# Nanobody variants against a Methanosalsum UspA domain protein

Target, the UspA domain protein from Methanosalsum: MEKSFFKKIVIATDGSDNSKYAVETGIKIAGSMGASVDAVHVIHAAWETEVDSELRDEAEKIVGYVEEKGNKENVSVEGVILIGNPAEMLIDYAQKKDADLIVMGTKGMSGIKRFMLGSVAENVVRHSKKPVMVVPKI

Starting nanobody (both chains numbered sequentially): QVQLVETGGGLVQAGGSLRLSCATSGFISNILREGWYRQAPGKERELVASIILGTTINYADSVKGRFTISRDNAKNTISLEMNSLKPDDTAVYYCNILDYGKRLTSNWGQGTQVTVSS

Predicted structure:
Amino acid sequence: MEKSFFKKIVIATDGSDNSKYAVETGIKIAGSMGASVDAVHVIHAAWETEVDSELRDEAEKIVGYVEEKGNKENVSVEGVILIGNPAEMLIDYAQKKDADLIVMGTKGMSGIKRFMLGSVAENVVRHSKKPVMVVPKI
Amino acid sequence: QVQLVETGGGLVQAGGSLRLSCATSGFISNILREGWYRQAPGKERELVASIILGTTINYADSVKGRFTISRDNAKNTISLEMNSLKPDDTAVYYCNILDYGKRLTSNWGQGTQVTVSS
């Protein structure tokens, strides 16, 4: 039985251009390590009754993009939609699933003269008990 | 599809106690949120207590210290212990489970009436 350091990778995505760089990097890492991927999108809402059909459809498209990318690279990707505070849900989900790595993007600035973390990435980095990889926009 | 059945409601004097139980049927592997809601006549449905991703427990301010939510994995039930009941606690109490995955699926019970008299 082969033992790999990375068996399960969580890729966090909000569908933005910034997150797409993290998706590409995370898929490549998963492919090289033989890991499976959970593509997690968190709808920022307290209750599912606050989430209309447009938000649900957009969330499905967001995670579907990662599933499609994984398929092209022969990486197993499962789309996962959560509702709640994005940082808290990502941390809790990664812990619950015993993920080996959380991969997420940054909140990039035009011109990209310095690395800038968004509030979600900052909170995940500060509070996650799992390794976190933050992928900048290039 | 998961089916939820509430039991334990009834009529109780103020200051009394009740235990609500929610039996779940079917296989449940991906629970995002499970808990209890209530709706009094003429009011909107409100959260009473919830368990998020099996770890984070939330209570409405109006029930903190008096109500306790728990899950029994062996019996596949969600319980609400209600102590120091007040007439304002009178409502229909609903069990809810929100599953996660590529689609979000909300499952509701039919509700059980709790009536607290003076």

All structures and binding effects here were computed with a model, and none were measured.

## CDR2 and the middle of CDR3

The first variant changed the starting nanobody's isoleucine 52 to tyrosine and glycine 101 to tryptophan, and computed binding went down sharply. In the reference, Ile52 rested on the target's Met89, and Gly101 made a backbone-to-backbone hydrogen bond with Ile81 in a target strand. The variant could not be placed reliably, and either larger side chain may have caused crowding.

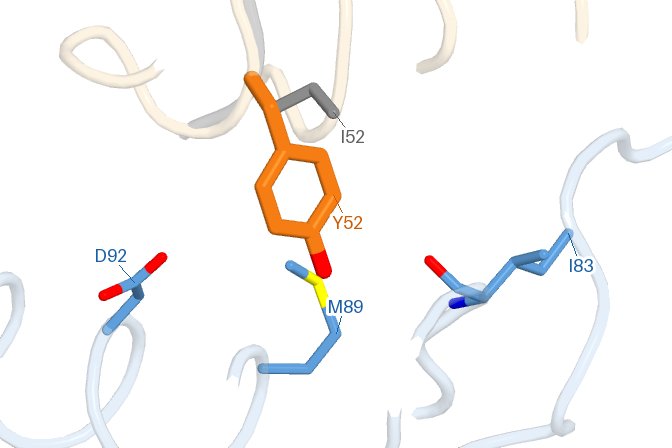
Isoleucine 52 to tyrosine, overlaid on the reference pose near target Ile83, Met89 and Asp92, with the old side chain gray, the new one orange and target residues blue. Throughout, dashed lines are the polar contacts of just the one model drawn; the discussion ignores those that don't recur across predictions.

Mutating tyrosine 100 to glutamate and lysine 102 to glutamine made the modelled interaction much weaker. Tyr100 had lain against the target's Val80, Leu82, Tyr93 and Lys97, hydrogen bonding to the last. Lys102 had formed a salt bridge with target Glu67 and a backbone hydrogen bond with Gly79. An aromatic ring and a complementary charge were removed together, and no dependable pose emerged.

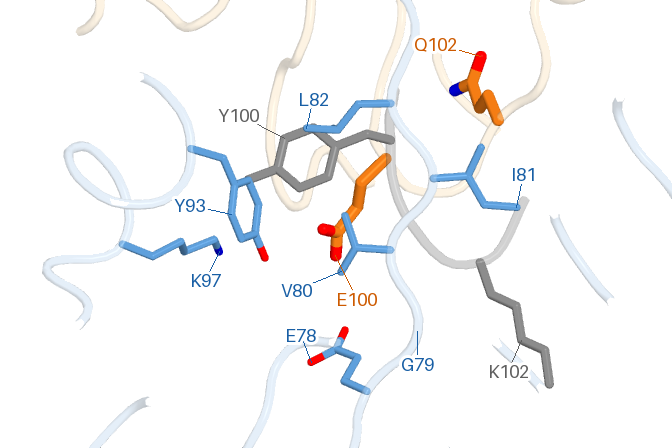
Tyrosine 100 to glutamate and lysine 102 to glutamine, overlaid on the reference pose by target Gly79, Val80, Leu82, Tyr93 and Lys97.

With glycine 101 to isoleucine alone, the nanobody was less likely to bind, by the model. Its pose was uncertain. Glycine allows backbone shapes that a branched residue resists, which may matter for pairing with the target's Ile81.

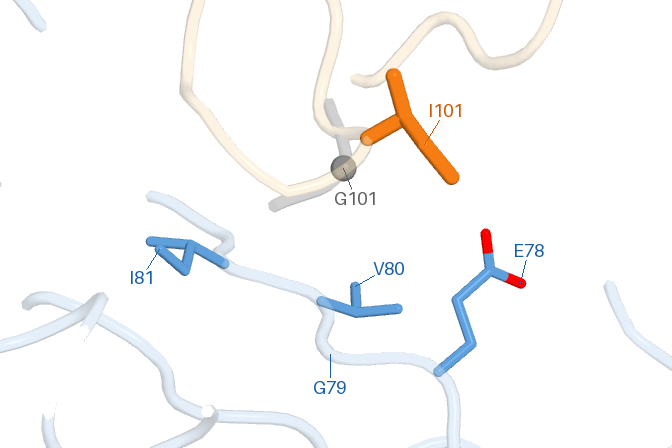
Glycine 101 to isoleucine, beside target Glu78 through Ile81.

Glycine 101 to leucine with serine 106 to histidine was far inferior by the score. No reliable pose was found. The mutations added bulk at the backbone pairing and replaced the serine that hydrogen bonded to target Glu48, so either could have been responsible.

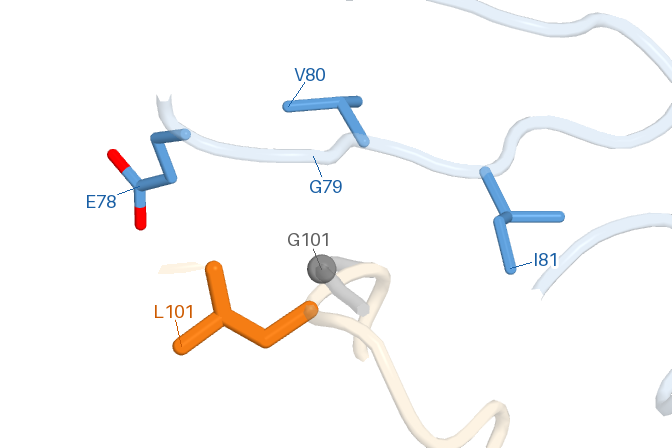
Glycine 101 to leucine, beside target Glu78 through Ile81.

Changing leucine 53 to phenylalanine in CDR2 made the modelled interaction stronger. Leucine had touched Asp92 and Lys96 on a target helix. Phenylalanine kept both and also reached the target's Leu82 and Tyr93, suggesting that the broader ring filled the space between helix and strand more fully. Elsewhere, the nanobody's Ser106 gained packing against target Glu48 while its Leu98 lost it. This variant became the reference.

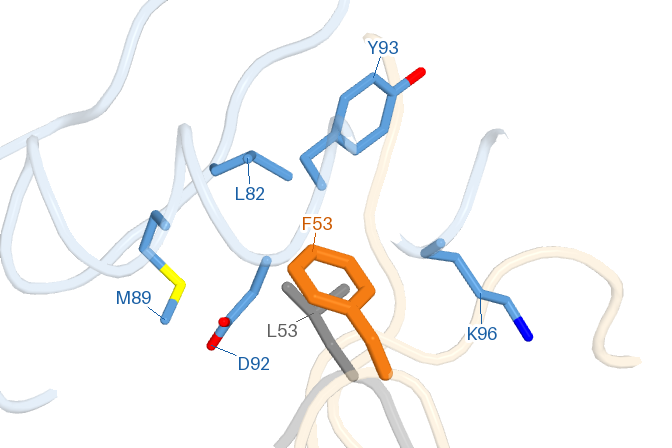
Leucine 53 to phenylalanine, among target Leu82, Met89, Asp92, Tyr93 and Lys96.

## CDR3 along the target's strand

Computed binding fell steeply with tyrosine 100 to histidine and leucine 104 to methionine. Histidine offered a smaller, more polar ring at Tyr100's partly hydrophobic site, and methionine replaced the leucine lying on target Ile81 and Ile83. The pose was unreliable, and the two effects could not be separated.

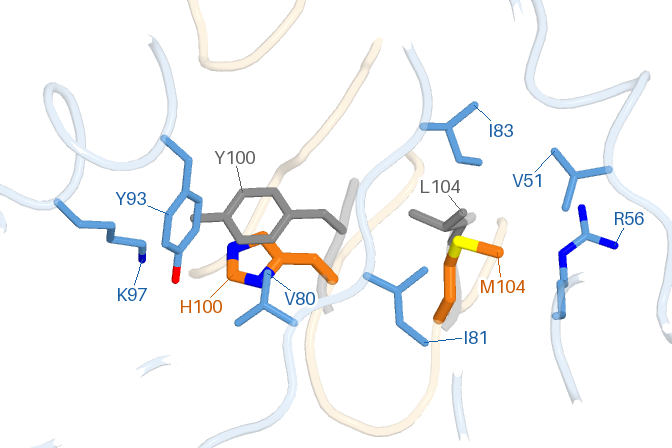
Tyrosine 100 to histidine and leucine 104 to methionine, with target Val80, Ile81, Ile83, Tyr93 and Lys97.

Leucine 104 to lysine, by itself, left the nanobody much less likely to bind, by the model. There was no trustworthy pose, but a positive charge plausibly suited neither the target's two isoleucines nor its nearby Arg56.

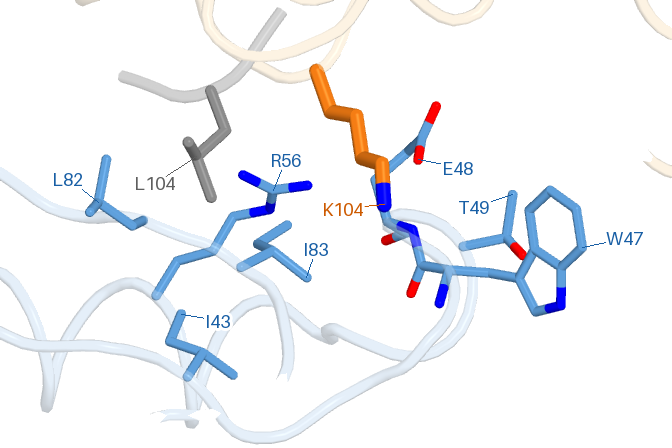
Leucine 104 to lysine, overlaid on the reference pose near target Ile43, Glu48, Arg56 and Ile83.

For leucine 104 to glutamine, the modelled interaction got weaker. Glutamine still lay on target Ile81 and Ile83 and added a hydrogen bond to the Ile81 backbone, while the nanobody's Leu98 regained target Glu48. These gains did not explain the decline, which may reflect the cost of burying a polar amide against hydrophobic side chains.

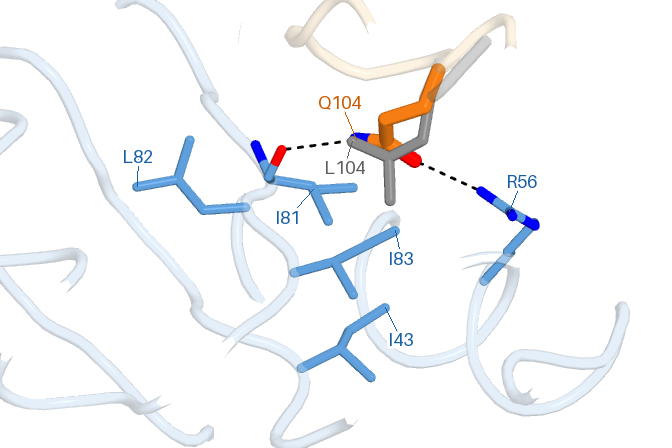
Leucine 104 to glutamine, with target Arg56, Ile81 and Ile83.

## The three CDRs around the target's Leu82

Leucine 32 to phenylalanine in CDR1, together with phenylalanine 53 to isoleucine, was far inferior by the score. Both original residues had touched target Leu82, and the variant had no dependable pose. Moving the ring to position 32 may have crowded one spot and underfilled the other.

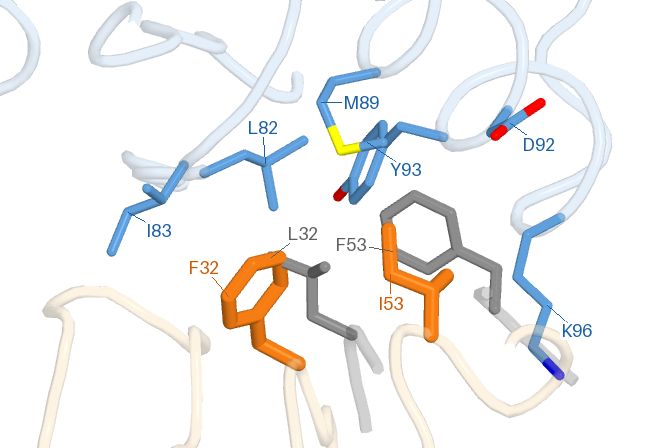
Leucine 32 to phenylalanine and phenylalanine 53 to isoleucine, around target Leu82, Met89, Asp92, Tyr93 and Lys96.

Threonine 56 to histidine plus tyrosine 100 to methionine sent computed binding far down. The nanobody's Thr56 had only grazed target Asp92, so losing Tyr100's ring and hydroxyl seemed the likelier cause, though the uncertain pose left this unresolved.

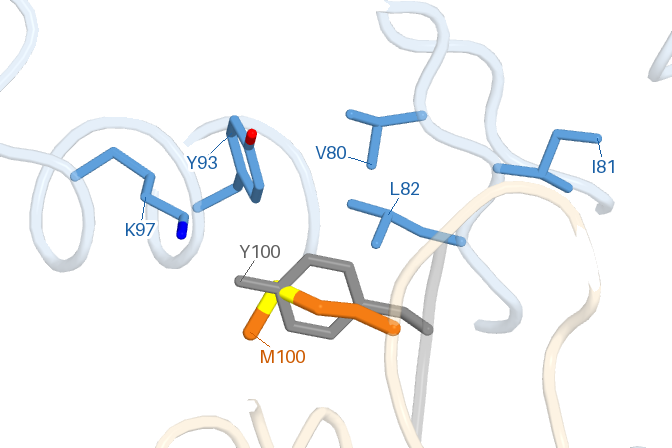
Tyrosine 100 to methionine, with target Val80, Leu82, Tyr93 and Lys97.

When glycine 101 to tryptophan was paired with leucine 104 to glutamine, the modelled interaction became much weaker. Both positions had contacted target Ile81. Glutamine alone had been unfavorable but kept a pose, whereas this variant could not be placed reliably, pointing to an added cost from tryptophan.

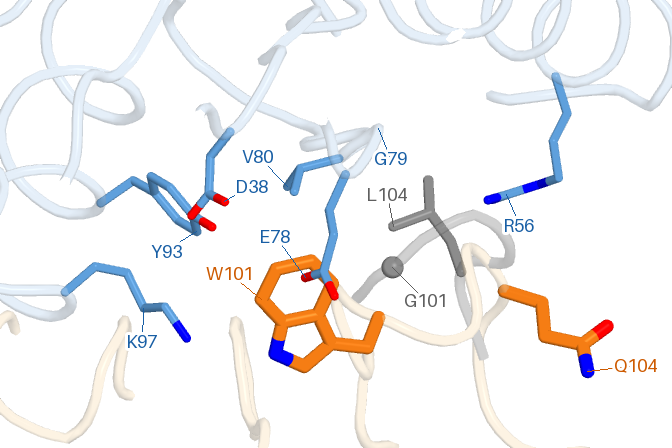
Glycine 101 to tryptophan and leucine 104 to glutamine, near target Arg56, Gly79, Val80, Tyr93 and Lys97.

A variant with leucine 98 to glycine and glycine 101 to leucine was much less likely to bind, by the model. Leu98 had only brushed target Glu48, although a glycine there could have loosened CDR3. The pose was again unreliable, as with every replacement of Gly101.

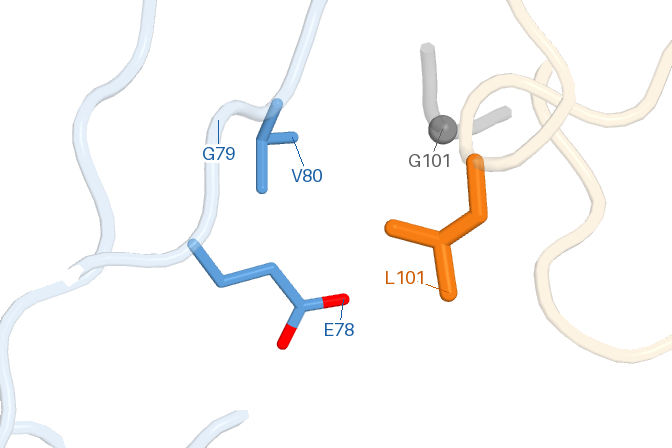
Glycine 101 to leucine, next to target Glu78, Gly79 and Val80.

## CDR3 and CDR2 against the target's helices

With lysine 102 to arginine and leucine 104 to proline, computed binding went up sharply. Arginine preserved the salt bridge to target Glu67. Proline kept the packing on target Ile81 and Ile83, and its backbone accepted a hydrogen bond from the target's Arg56. The nanobody's Leu32 also reached target Met89, and its Leu98 reached Ile83. Proline may have steadied the loop while keeping the contact nonpolar, but neither mutation was tested alone. Both were carried into the new reference.

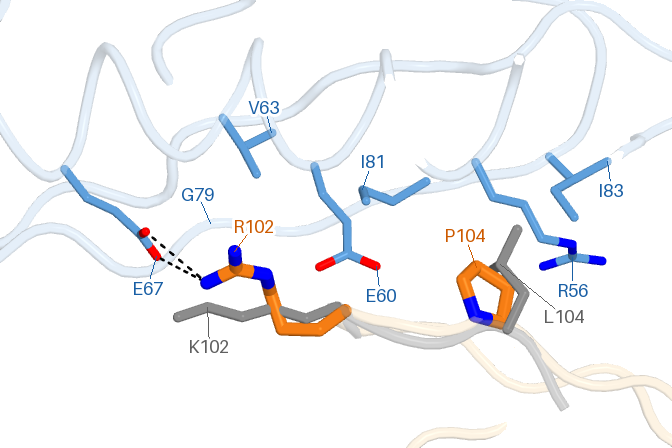
Lysine 102 to arginine and leucine 104 to proline, with target Arg56, Glu67, Ile81 and Ile83.

Tyrosine 100 to arginine with arginine 102 to serine was inferior by the score. The nanobody took a different pose, with Arg100 against target His44, Ala45 and Ala46, and the Ser102 backbone hydrogen bonded to target Glu50. These contacts apparently did not compensate for leaving the tyrosine's site and losing the salt bridge to target Glu67.

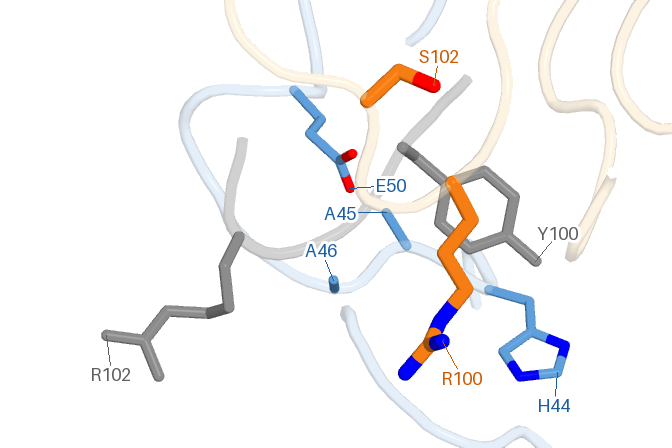
Tyrosine 100 to arginine and arginine 102 to serine, with the old binder overlaid on the new pose by target His44, Ala45, Ala46 and Glu50.

Mutating phenylalanine 53 to leucine and tyrosine 100 to alanine greatly weakened the modelled interaction. Both rings had lain against the target's Leu82 and Tyr93. The smaller side chains probably left that surface poorly covered, and no reliable pose remained.

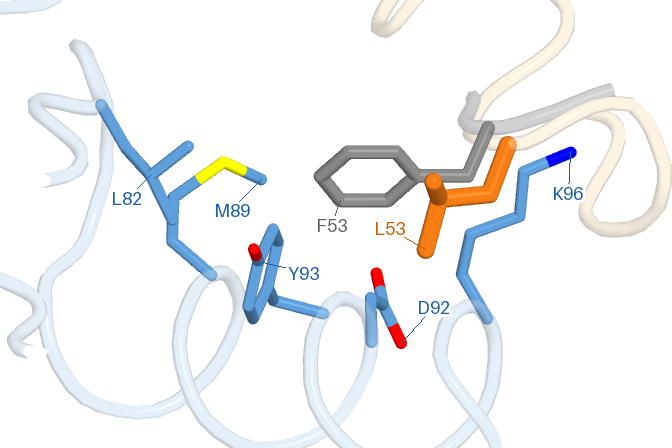
Phenylalanine 53 to leucine, overlaid on the reference pose among target Leu82, Asp92, Tyr93 and Lys96.

Threonine 56 to arginine, combined with serine 106 to glycine, made the nanobody more likely to bind, by the model. Where threonine had scarcely reached target Asp92, the longer, positive arginine formed salt bridges with both Glu88 and Asp92 on that helix. Glycine gave up most of serine's contact with target Glu48. The salt bridges were the more obvious explanation, though neither mutation was isolated, and the reference took on both.

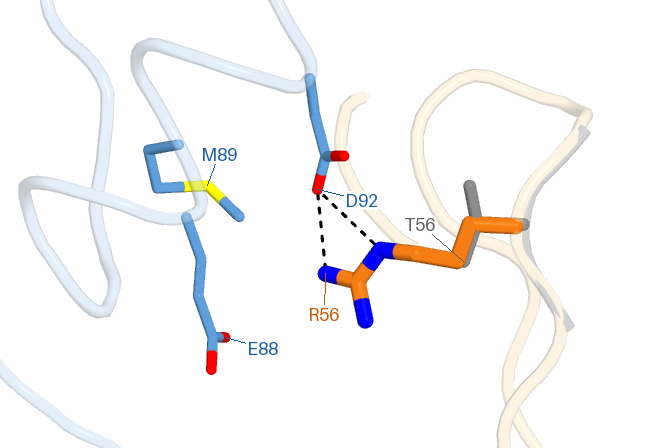
Threonine 56 to arginine, facing target Glu88, Met89 and Asp92.

Reverting phenylalanine 53 to leucine and arginine 56 to threonine lowered computed binding greatly. Leucine still touched target Asp92, Tyr93 and Lys96 but fell short of Leu82, and threonine lost both salt bridges. This supported the combined value of the two CDR2 mutations.

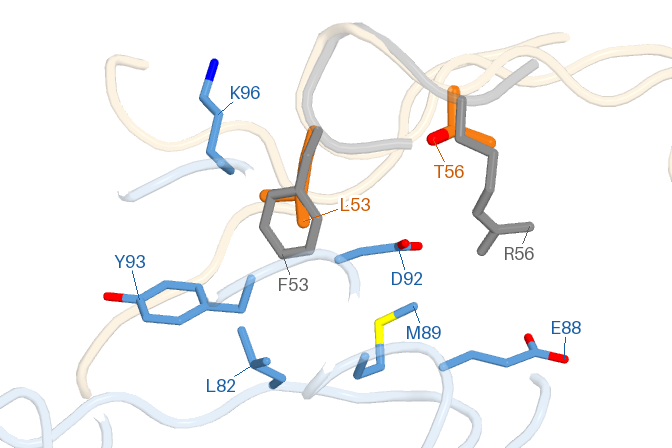
Phenylalanine 53 to leucine and arginine 56 to threonine, with target Leu82, Glu88, Asp92, Tyr93 and Lys96.

Phenylalanine 53 to valine with leucine 98 to isoleucine came out far inferior by the score. The pose shifted, leaving Val53 with only a backbone hydrogen bond to target Lys96 and moving position 98 from target Glu48 and Ile83 to Met89. The nanobody's Leu32 slid from target Leu82 and Met89 toward the site Phe53 had filled, and its Arg33 lost a salt bridge to target Glu48. Valine may have been too small to hold CDR2 in place.

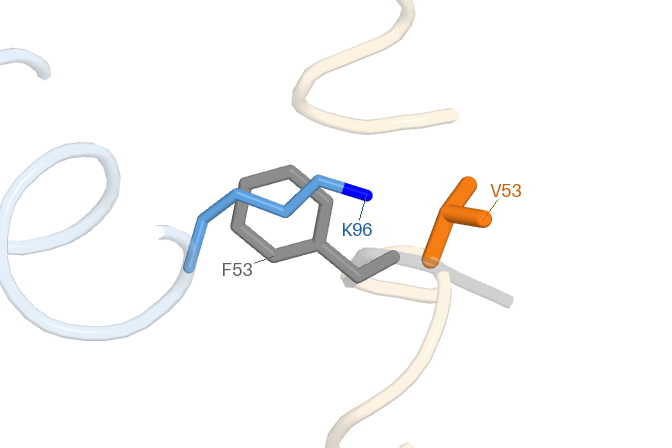
Phenylalanine 53 to valine, with the old binder overlaid on the new pose beside target Lys96.

## What the target wants from a binder

The best design combined leucine 53 to phenylalanine, threonine 56 to arginine, lysine 102 to arginine, leucine 104 to proline and serine 106 to glycine. It was far superior to the start by the score, with a confidently predicted interface.

Final nanobody: QVQLVETGGGLVQAGGSLRLSCATSGFISNILREGWYRQAPGKERELVASIIFGTRINYADSVKGRFTISRDNAKNTISLEMNSLKPDDTAVYYCNILDYGRRPTGNWGQGTQVTVSS

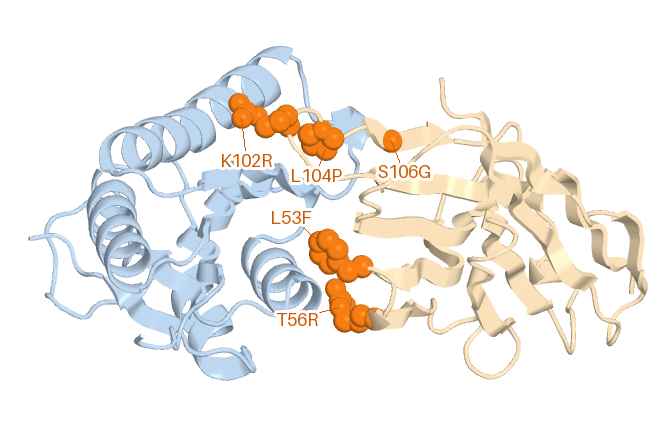
The final complex, with the target pale blue, the nanobody pale orange and side chains that differ from the start as orange spheres.

The predictions favored aromatic side chains at nanobody positions 53 and 100, covering target Leu82 and Tyr93, with Leu32 alongside. They favored glycine at 101 for backbone pairing with target Ile81, and a compact nonpolar residue at 104, proline in the best design, over Ile81 and Ile83.

Around this core, the favored design matched target acids with nanobody arginines: Arg56 with Glu88 and Asp92, Arg102 with Glu67, Arg103 with Glu60, and Arg33 with Glu48. Framework Tyr37 and Trp108 rested on target Trp47. Positions 33, 37, 103 and 108 were never varied, so their importance was untested.

The predictions argued against bulk at 101, lysine or glutamine at 104, and smaller aliphatic residues at 53. Replacing Tyr100 was also disfavored every time, though it always came with a second mutation.